The target is the septum formation inhibitor MinC C-terminal domain-containing protein from Campylobacterales.

Target sequence: MKVKQYSVKVFEINIESQSSFLTFMDKNIIMLKHYLIYLRGEITPAIEEYLNKNDITYTTRLSLSDTKHQDLVLKQSDLKIIDEIVRSGQDIKVASDLLILNRVNSGAKLQVEGNLIITGVVDGMIFCNGDFMLVKTSSKAMIVFNGVEIDGSLLQNKFNKIIFNGDEIIVTPIAKEPKWA

Starting minibinder: GEERYSKEEFKERARELARRGEITQDQADLAIEVIDKTKGELTEEQFEAIIAYAIFKSRFFKKQ

This is the structural model for those sequences.
Amino acid sequence: MKVKQYSVKVFEINIESQSSFLTFMDKNIIMLKHYLIYLRGEITPAIEEYLNKNDITYTTRLSLSDTKHQDLVLKQSDLKIIDEIVRSGQDIKVASDLLILNRVNSGAKLQVEGNLIITGVVDGMIFCNGDFMLVKTSSKAMIVFNGVEIDGSLLQNKFNKIIFNGDEIIVTPIAKEPKWA
Amino acid sequence: GEERYSKEEFKERARELARRGEITQDQADLAIEVIDKTKGELTEEQFEAIIAYAIFKSRFFKKQ
């Protein structure tokens, strides 16, 4: 007998209605195929048909270990800092959090598995799979957060917090005054 | 901003935010650690981003 151990990212979805669930799934299907989907709530026949048709890996039973949530010691993960302009033609791949203290030019590409903070203007392509992003961007940027393309026209000329709360991508402009809650 | 300030000034600002209770001491400590990793002087806007990072990083990994 051989044993292998894997870590799998999980999306927990609380199904409140059939129509809202199916709409969410259609919008996010490409990203969701890379996750184990934990479904809570009523699975209607239409929902079951959708999941089978699209070959979605899901479970209705998951005993969530609180080991990660019970870890009272926040282990400082790696943070990479780039304080130069990210230039056209650069393809930067980072497994940690990334802080960029300058602008990201058109034609540049970032692929970040951790959290991403960019203090300069972003005109390039951003792929981020972290828990949050803090970006100051223009409508020229292409931003994909956890598989969902962010409409750049929704971002303001100030820092925006971008998070995924399990259901939706939330974009919140950070106030100009120093209130960070 | 275009105006730049020393890393030591921004570290003290992070400590003051914690003393006022606007951020926790753990958040200030993380912000200071990030500031130490930067190479030079910082703008006000860059400091604000580092503070936000420290706040959100601790919220996502410690007290859900």
């Amino acid at each position: 007998m051989k044993v292998k151990q894997y870590s799998v990212k999980v999306f927990e979805i609380n199904i409140e209605s059939q129509s809202s669930f199916l709409t969410f799934m259609d919008k996010n299907i490409i990203m969701l195929k890379h996750y184990l989907i934990y479904l809570r709530g009523e699975i209607t026949p239409a929902i079951e048909e959708y999941l089978n048709k699209n070959d979605i890996t899901y479970t209705t039973r998951l005993s969530l270990s609180d080991t990660k949530h019970q870890d009272l010691v926040l282990k400082q993960s790696d943070l990479k800092i780039i304080d130069e302009i990210v230039r056209s033609g650069q393809d930067i791949k980072v497994a940690s959090d990334l802080l960029i203290l300058n602008r990201v030019n058109s034609g540049a590409k970032l692929q970040v598995e951790g959290n991403l903070i960019i203090t300069g203007v972003v005109d390039g392509m951003i792929f981020c799979n972290g828990d949050f992003m803090l970006v100051k961007t223009s409508s020229k940027a292409m931003i994909v957060f956890n598989g969902v393309e962010i409409d750049g026209s929704l971002l303001q000329n100030k820092f925006n917090k971008i998070i995924f709360n399990g259901d939706e991508i939330i974009v919140t402009p950070i106030a100009k005054e120093p209130k960070w809650a | 901003g275009e105006e730049r300030y020393s890393k030591e000034e921004f570290k003290e600002r992070a400590r003051e935010l914690a003393r006022r209770g606007e951020i926790t001491q753990d958040q200030a400590d993380l912000a200071i650690e990030v500031i130490d990793k930067t190479k030079g002087e910082l703008t006000e806007e860059q400091f604000e981003a580092i503070i936000a990072y420290a706040i959100f990083k601790s919220r996502f990994f410690k007290k859900q």

Every structure and outcome here reflects how a predictive model sees the interface, and none is a laboratory measurement.

## Mutant 1: positions 30, 49, 53 and 60

L30->F/A49->L/Y53->K/F60->L is strongly disfavored by the calculation against the starting design, which is the first reference. In that design, binder Y53 lies against target L79, I117 and F132 and hydrogen bonds to D97. Binder A49 touches target F159, binder F60 meets target D131, F132 and I163, and binder L30 has no lasting contact.

The mutant cannot be placed reliably on the target. Putting a charged lysine where a ring covered a greasy patch is a plausible cause, but the four mutations cannot be separated.

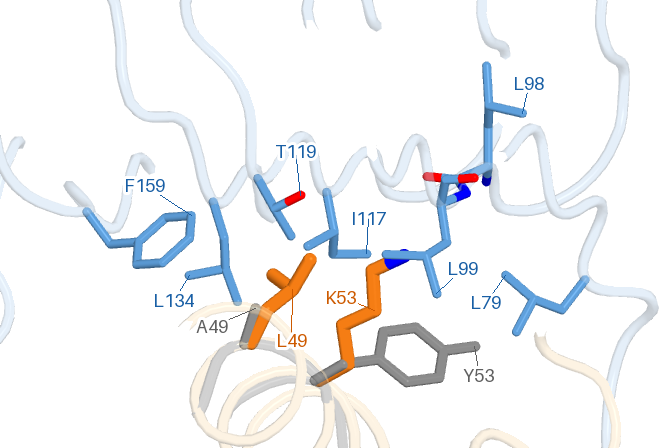
Y53->K and A49->L laid onto the reference pose near target L79, I117 and F159, with old side chains gray, new ones orange and target residues blue. Dashes in these pictures mark polar contacts in a single prediction; the text counts only contacts that most of the models share.

## Mutant 2: positions 34, 38, 57 and 60

V34->I/T38->N/K57->S/F60->D is much less likely to bind, by the model, and is dropped. In the reference, binder V34 and T38 rest on target L79 and L101, respectively, and binder K57 forms a salt bridge with target D97.

No dependable arrangement emerges for the mutant. Serine cannot keep that salt bridge, and an aspartate at 60 would sit beside target D131, so the binder may be trading attraction for repulsion.

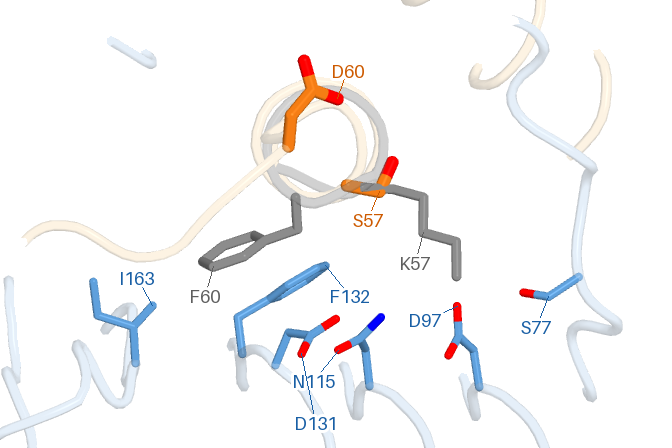
F60->D and K57->S overlaid on the reference pose, with target D97, D131 and F132.

## Mutant 3: position 50

The calculation strongly disfavors I50->K, and the reference stands. Binder I50 only grazes target L99, yet this mutation alone leaves the model unsure where the binder sits. So small a contact does not explain the result. Lysine may bring charge into a sheltered hydrophobic spot, or isoleucine may help hold the binder's own helices together.

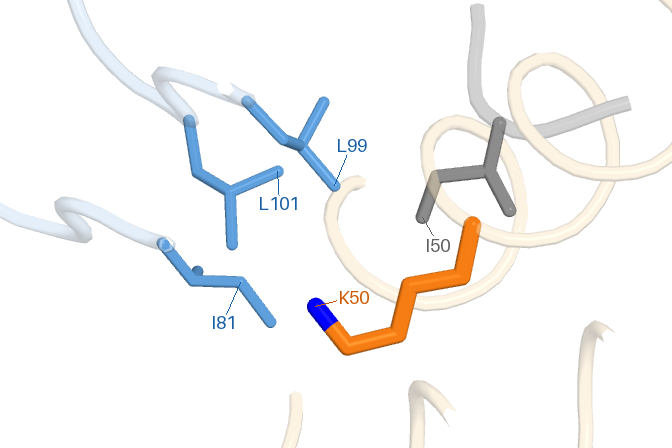
I50->K with target I81, L99 and L101.

## Mutant 4: position 56

F56->L is favored by the calculation and becomes the reference. On the binder's third helix, leucine touches the same target residues as phenylalanine did: F132, L134 and K161. Elsewhere, binder A52 loses contact with target W180. The contacts give no obvious reason for the gain, though leucine may fit this site more comfortably than a rigid ring.

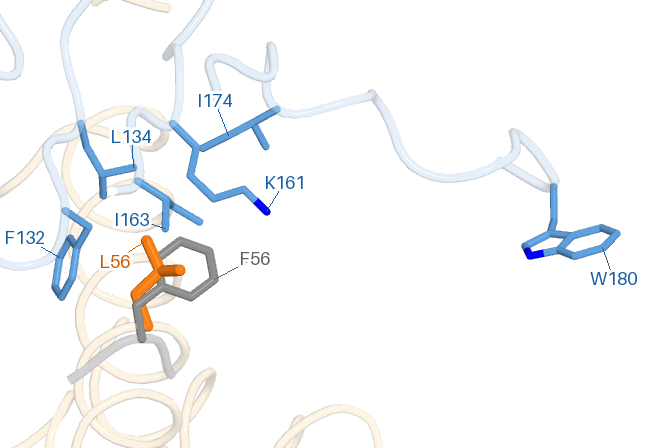
F56->L with target F132, L134 and K161.

## Mutant 5: positions 45, 56, 57 and 60

By the model, E45->Q/L56->M/K57->P/F60->M is far less likely to bind than the L56 reference, which is kept. The binder shifts and loses its salt bridges from E45 to target K136 and from K57 to target D97. Binder M56 retains only target F132, while binder M60 moves to target F11, F24, L72 and L74.

New interactions appear, including a salt bridge from binder R59 to target D131, but apparently do not compensate. Proline lacks the backbone NH that a helix needs, so P57 may also distort the main contact helix.

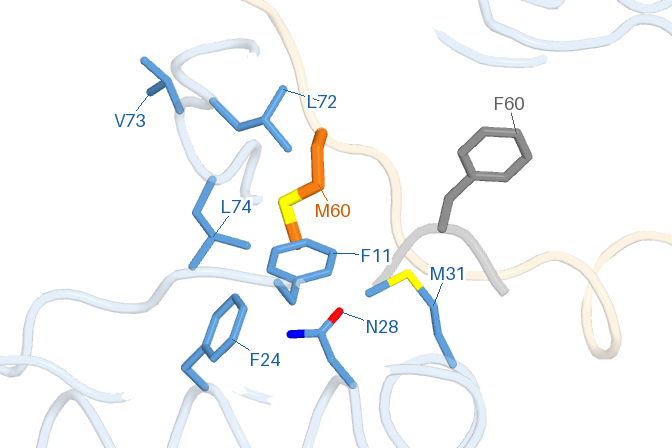
F60->M with the old binder laid onto the new pose, near target F11, F24, L72 and L74.

## Mutant 6: position 48

With E48->L, the calculation is essentially indifferent, so the mutation is not kept. Neither side chain holds a steady contact with the target here, which fits the flat result. Binder E45 loses some close contact with target K136, at no apparent cost.

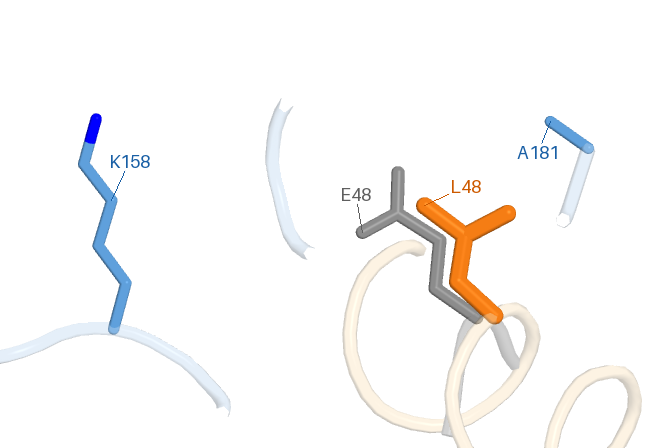
E48->L with target K158 and A181.

## Mutant 7: position 52

A52->N leaves the binder about as likely to bind, by the model. Binder A52 just brushes target L134 and I174, and asparagine reaches I174 more fully. A polar amide probably gains little from a hydrocarbon neighbor. The reference keeps alanine.

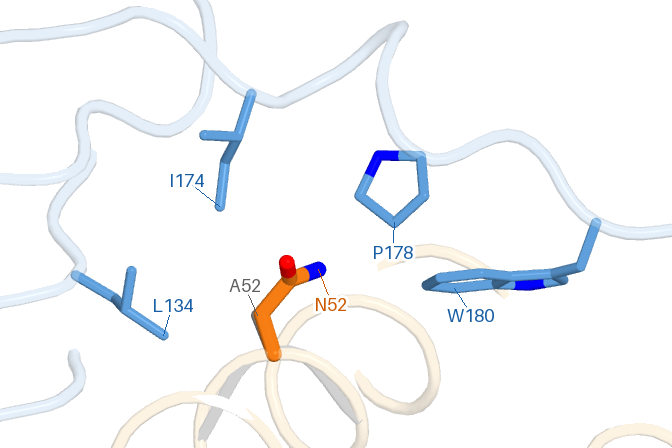
A52->N with the old binder laid onto the new pose, near target L134, I174 and W180.

## Mutant 8: positions 37, 38, 49 and 62

K37->Q/T38->V/A49->L/K62->A is neither favored nor disfavored, and none of it carries forward. Binder positions 37 and 38 stay on target I81 and L101, and position 62 remains out of contact. Binder L49 extends beyond target F159 to T119 and L134, and binder Q46 gains a hydrogen bond to target T119.

Meanwhile, binder E45 loses its salt bridge with target K136, so gains and losses may cancel. Leucine evidently can fit at 49, making it a less likely culprit in mutant 1.

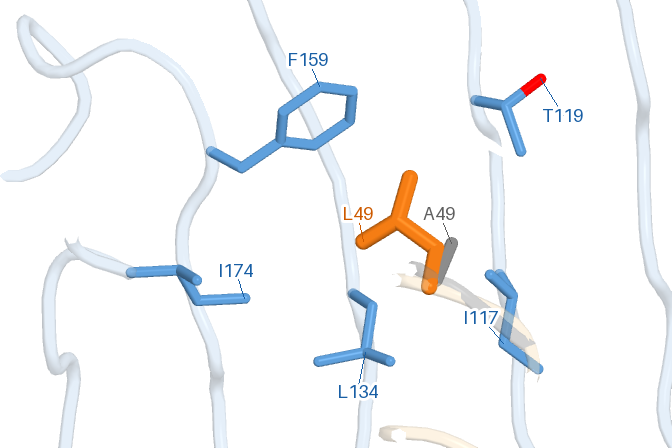
A49->L with the old binder laid onto the new pose, near target T119, L134 and F159.

## Mutant 9: positions 39, 53, 56 and 60

The calculation comes down heavily against K39->I/Y53->F/L56->V/F60->W, and the set is discarded. Binder F53 keeps tyrosine's hydrophobic partners but has no hydroxyl to offer target D97. The shorter binder V56 reaches target F132 but no longer L134 or K161.

Binder W60 adds a hydrogen bond to target D131, and binder I39 leans on target D83. These peripheral gains seem insufficient to offset the losses at the center, though no mutation is isolated.

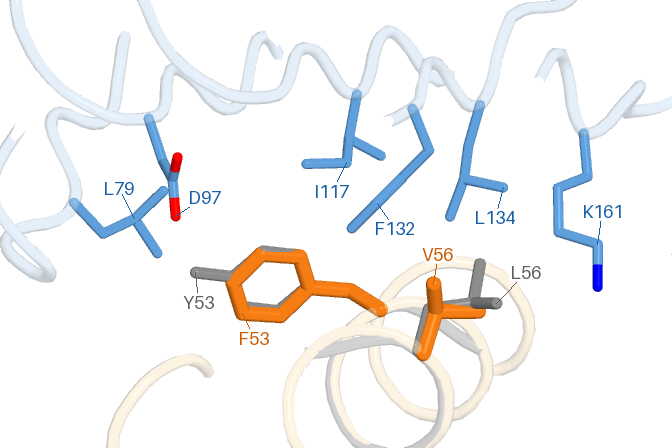
Y53->F and L56->V with the old binder laid onto the new pose, near target D97, F132, L134 and K161.

## Mutant 10: positions 34, 37, 53 and 56

V34->E/K37->R/Y53->L/L56->E makes binding far less likely, by the model, so the reference holds. The binder shifts, and its E34 ends up near the like charge of target D97, whereas valine lay on target L79. Binder R37 moves from target I81 to D78.

Binder L53 still covers the hydrophobic patch but cannot hydrogen bond to target D97. Binder E56 pairs with target K161 while giving up L134. Taken together, this suggests that acids are poor substitutes for these hydrophobic contacts, even when one finds a partner.

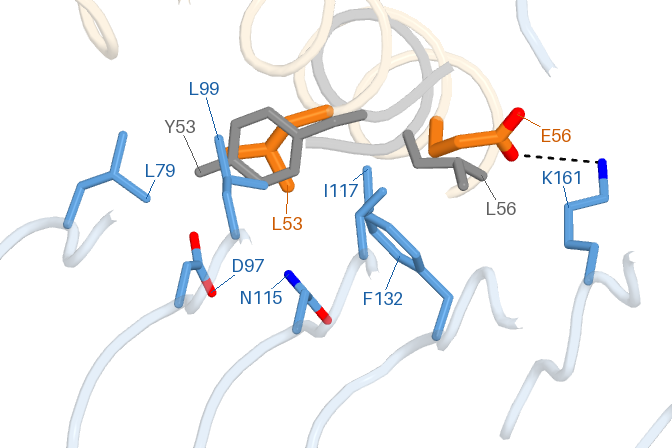
Y53->L and L56->E with target L79, D97, F132 and K161.

## Mutant 11: positions 45, 48, 49 and 51

E45->D/E48->L/A49->L/I51->V is more likely to bind, by the model, and all four mutations join L56 in the new reference. Binder D45 forms a salt bridge with target K158, where glutamate used K136, and stays against F159. Binder L48 now meets target K176 and W180, and binder V51 also touches W180. Neither position had a steady contact in the previous reference.

Binder L49 spans target T119 and F159, and binder Q46 again hydrogen bonds to T119. L48 was neutral alone and L49 appeared in a neutral set, so the gain may come from D45, V51 or the combination, which adds hydrophobic contact while keeping a charge pair.

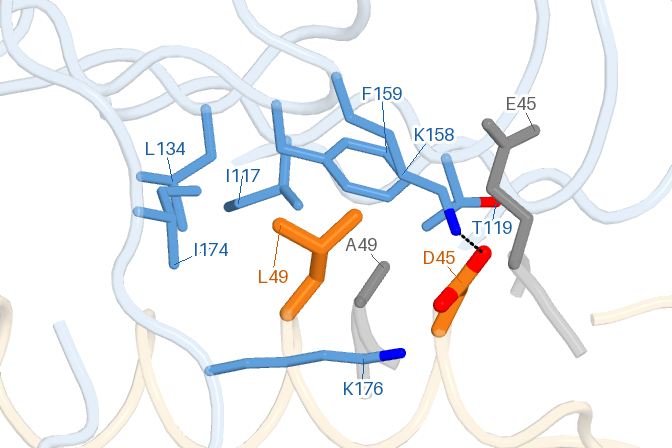
A49->L and E45->D with target T119, K158 and F159.

## Mutant 12: positions 30, 54, 60 and 61

The calculation favors L30->I/A54->G/F60->V/F61->L, which takes over as the reference. In the previous reference, binder L30 touches target L74 and binder F61 touches target V73 and L74, and both replacements lose those contacts. Binder V60 keeps target D131 and F132 but drops I163, while position 54 has no steady contact either way.

The contacts therefore do not explain the improvement. Less bulk may let the helix settle better, but that is a guess about the whole set.

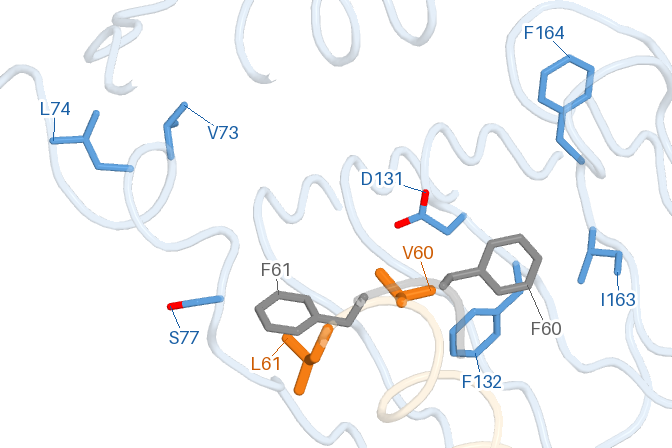
F60->V and F61->L with target V73, L74, D131 and F132.

## Mutant 13: position 38

T38->V makes no real difference to the calculation and is not adopted. Both side chains rest on target L101 from a binder loop, although binder L48 loses its contact with target F159 in the mutant. Threonine and valine have nearly the same shape, so the hydroxyl seems dispensable here.

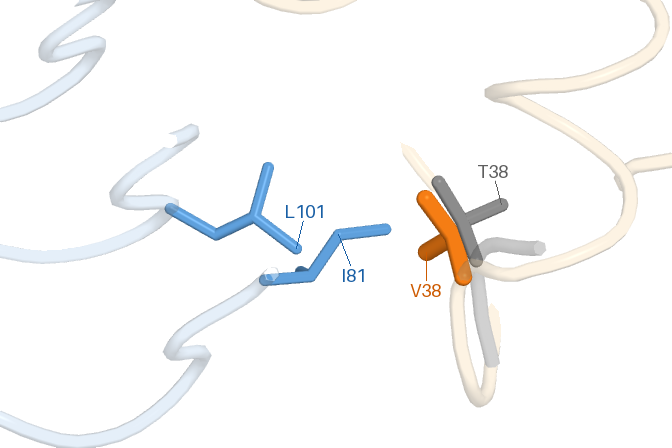
T38->V with target I81 and L101.

## Mutant 14: position 48

By the model, L48->T is about as likely to bind as the reference, which keeps leucine. Binder L48 now lies against target F159, I174 and K176, while threonine reaches only F159. As with mutant 6, the identity of this side chain seems to matter little by itself.

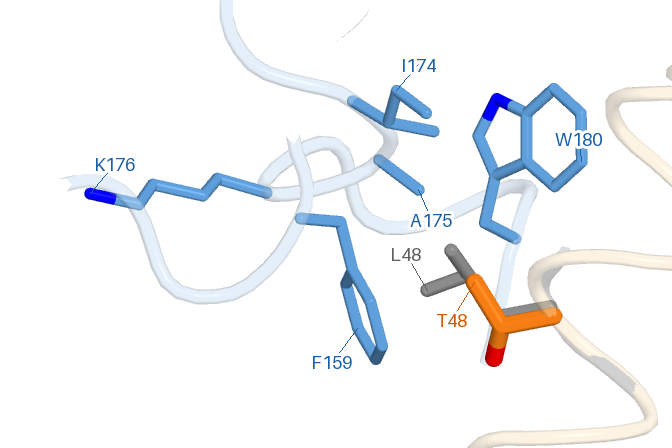
L48->T with target F159, I174 and K176.

## Mutant 15: positions 17, 45, 50 and 53

L17->E/D45->F/I50->R/Y53->F is sharply disfavored by the calculation and is rejected. In the reference, binder L17 touches target W180, binder D45 pairs with target K136 and K158, and binder Y53 hydrogen bonds to target D97.

The model finds no convincing placement for the mutant. Phenylalanine can supply neither the salt bridges nor the hydrogen bond, and E17 puts a charge where leucine met a ring. R50 also repeats the kind of change that was enough on its own to undo mutant 3.

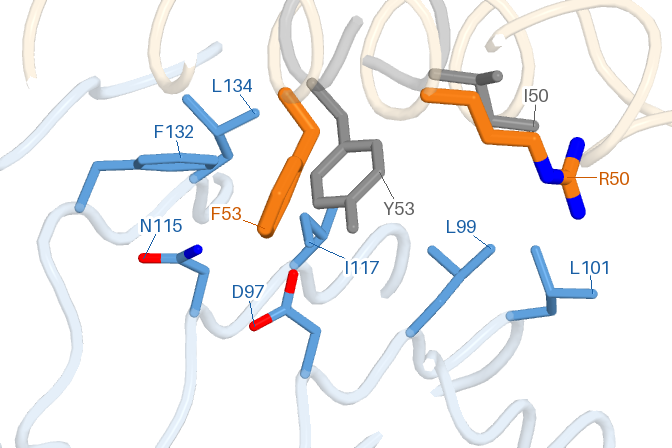
Y53->F and I50->R overlaid on the reference pose, with target D97, L99 and F132.

## The resulting design

Mutant 12 is the best overall. It is far more likely to bind than the starting design, by the model, and its interface is predicted with confidence.

Final sequence: GEERYSKEEFKERARELARRGEITQDQADIAIEVIDKTKGELTEDQFLLIVAYGILKSRVLKKQ

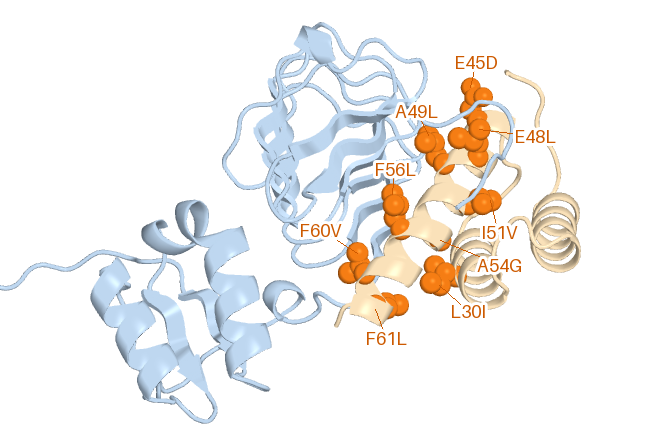
The whole final complex, with the target pale blue, the binder pale orange and side chains that differ from the start as orange spheres.

The predictions favor a binder whose third helix lays hydrophobic side chains across target I117, F132, L134 and F159. Leucine is preferred to phenylalanine at binder 56, and leucine at 49 and valine at 60 fit within favored sets. Binder L17, V51 and I55 cover target W180, while binder V34 and T38 rest on target L79 and L101.

The favored designs also keep polar anchors: an acid at binder 45 for target K136 or K158, binder Q46 for target T119 and the L101 backbone, and binder Y53 and K57 for target D97. Every replacement of Y53 or K57 belongs to a strongly disfavored mutant, although always alongside other mutations. Binder positions 38, 48 and 52 tolerate the substitutions tried.

The clearest thing to avoid is a positive charge in place of binder I50. With less certainty, the predictions also argue against binder acids near target D97 or D131, proline in the contact helix, and side chains at binder 56 that lose touch with target L134.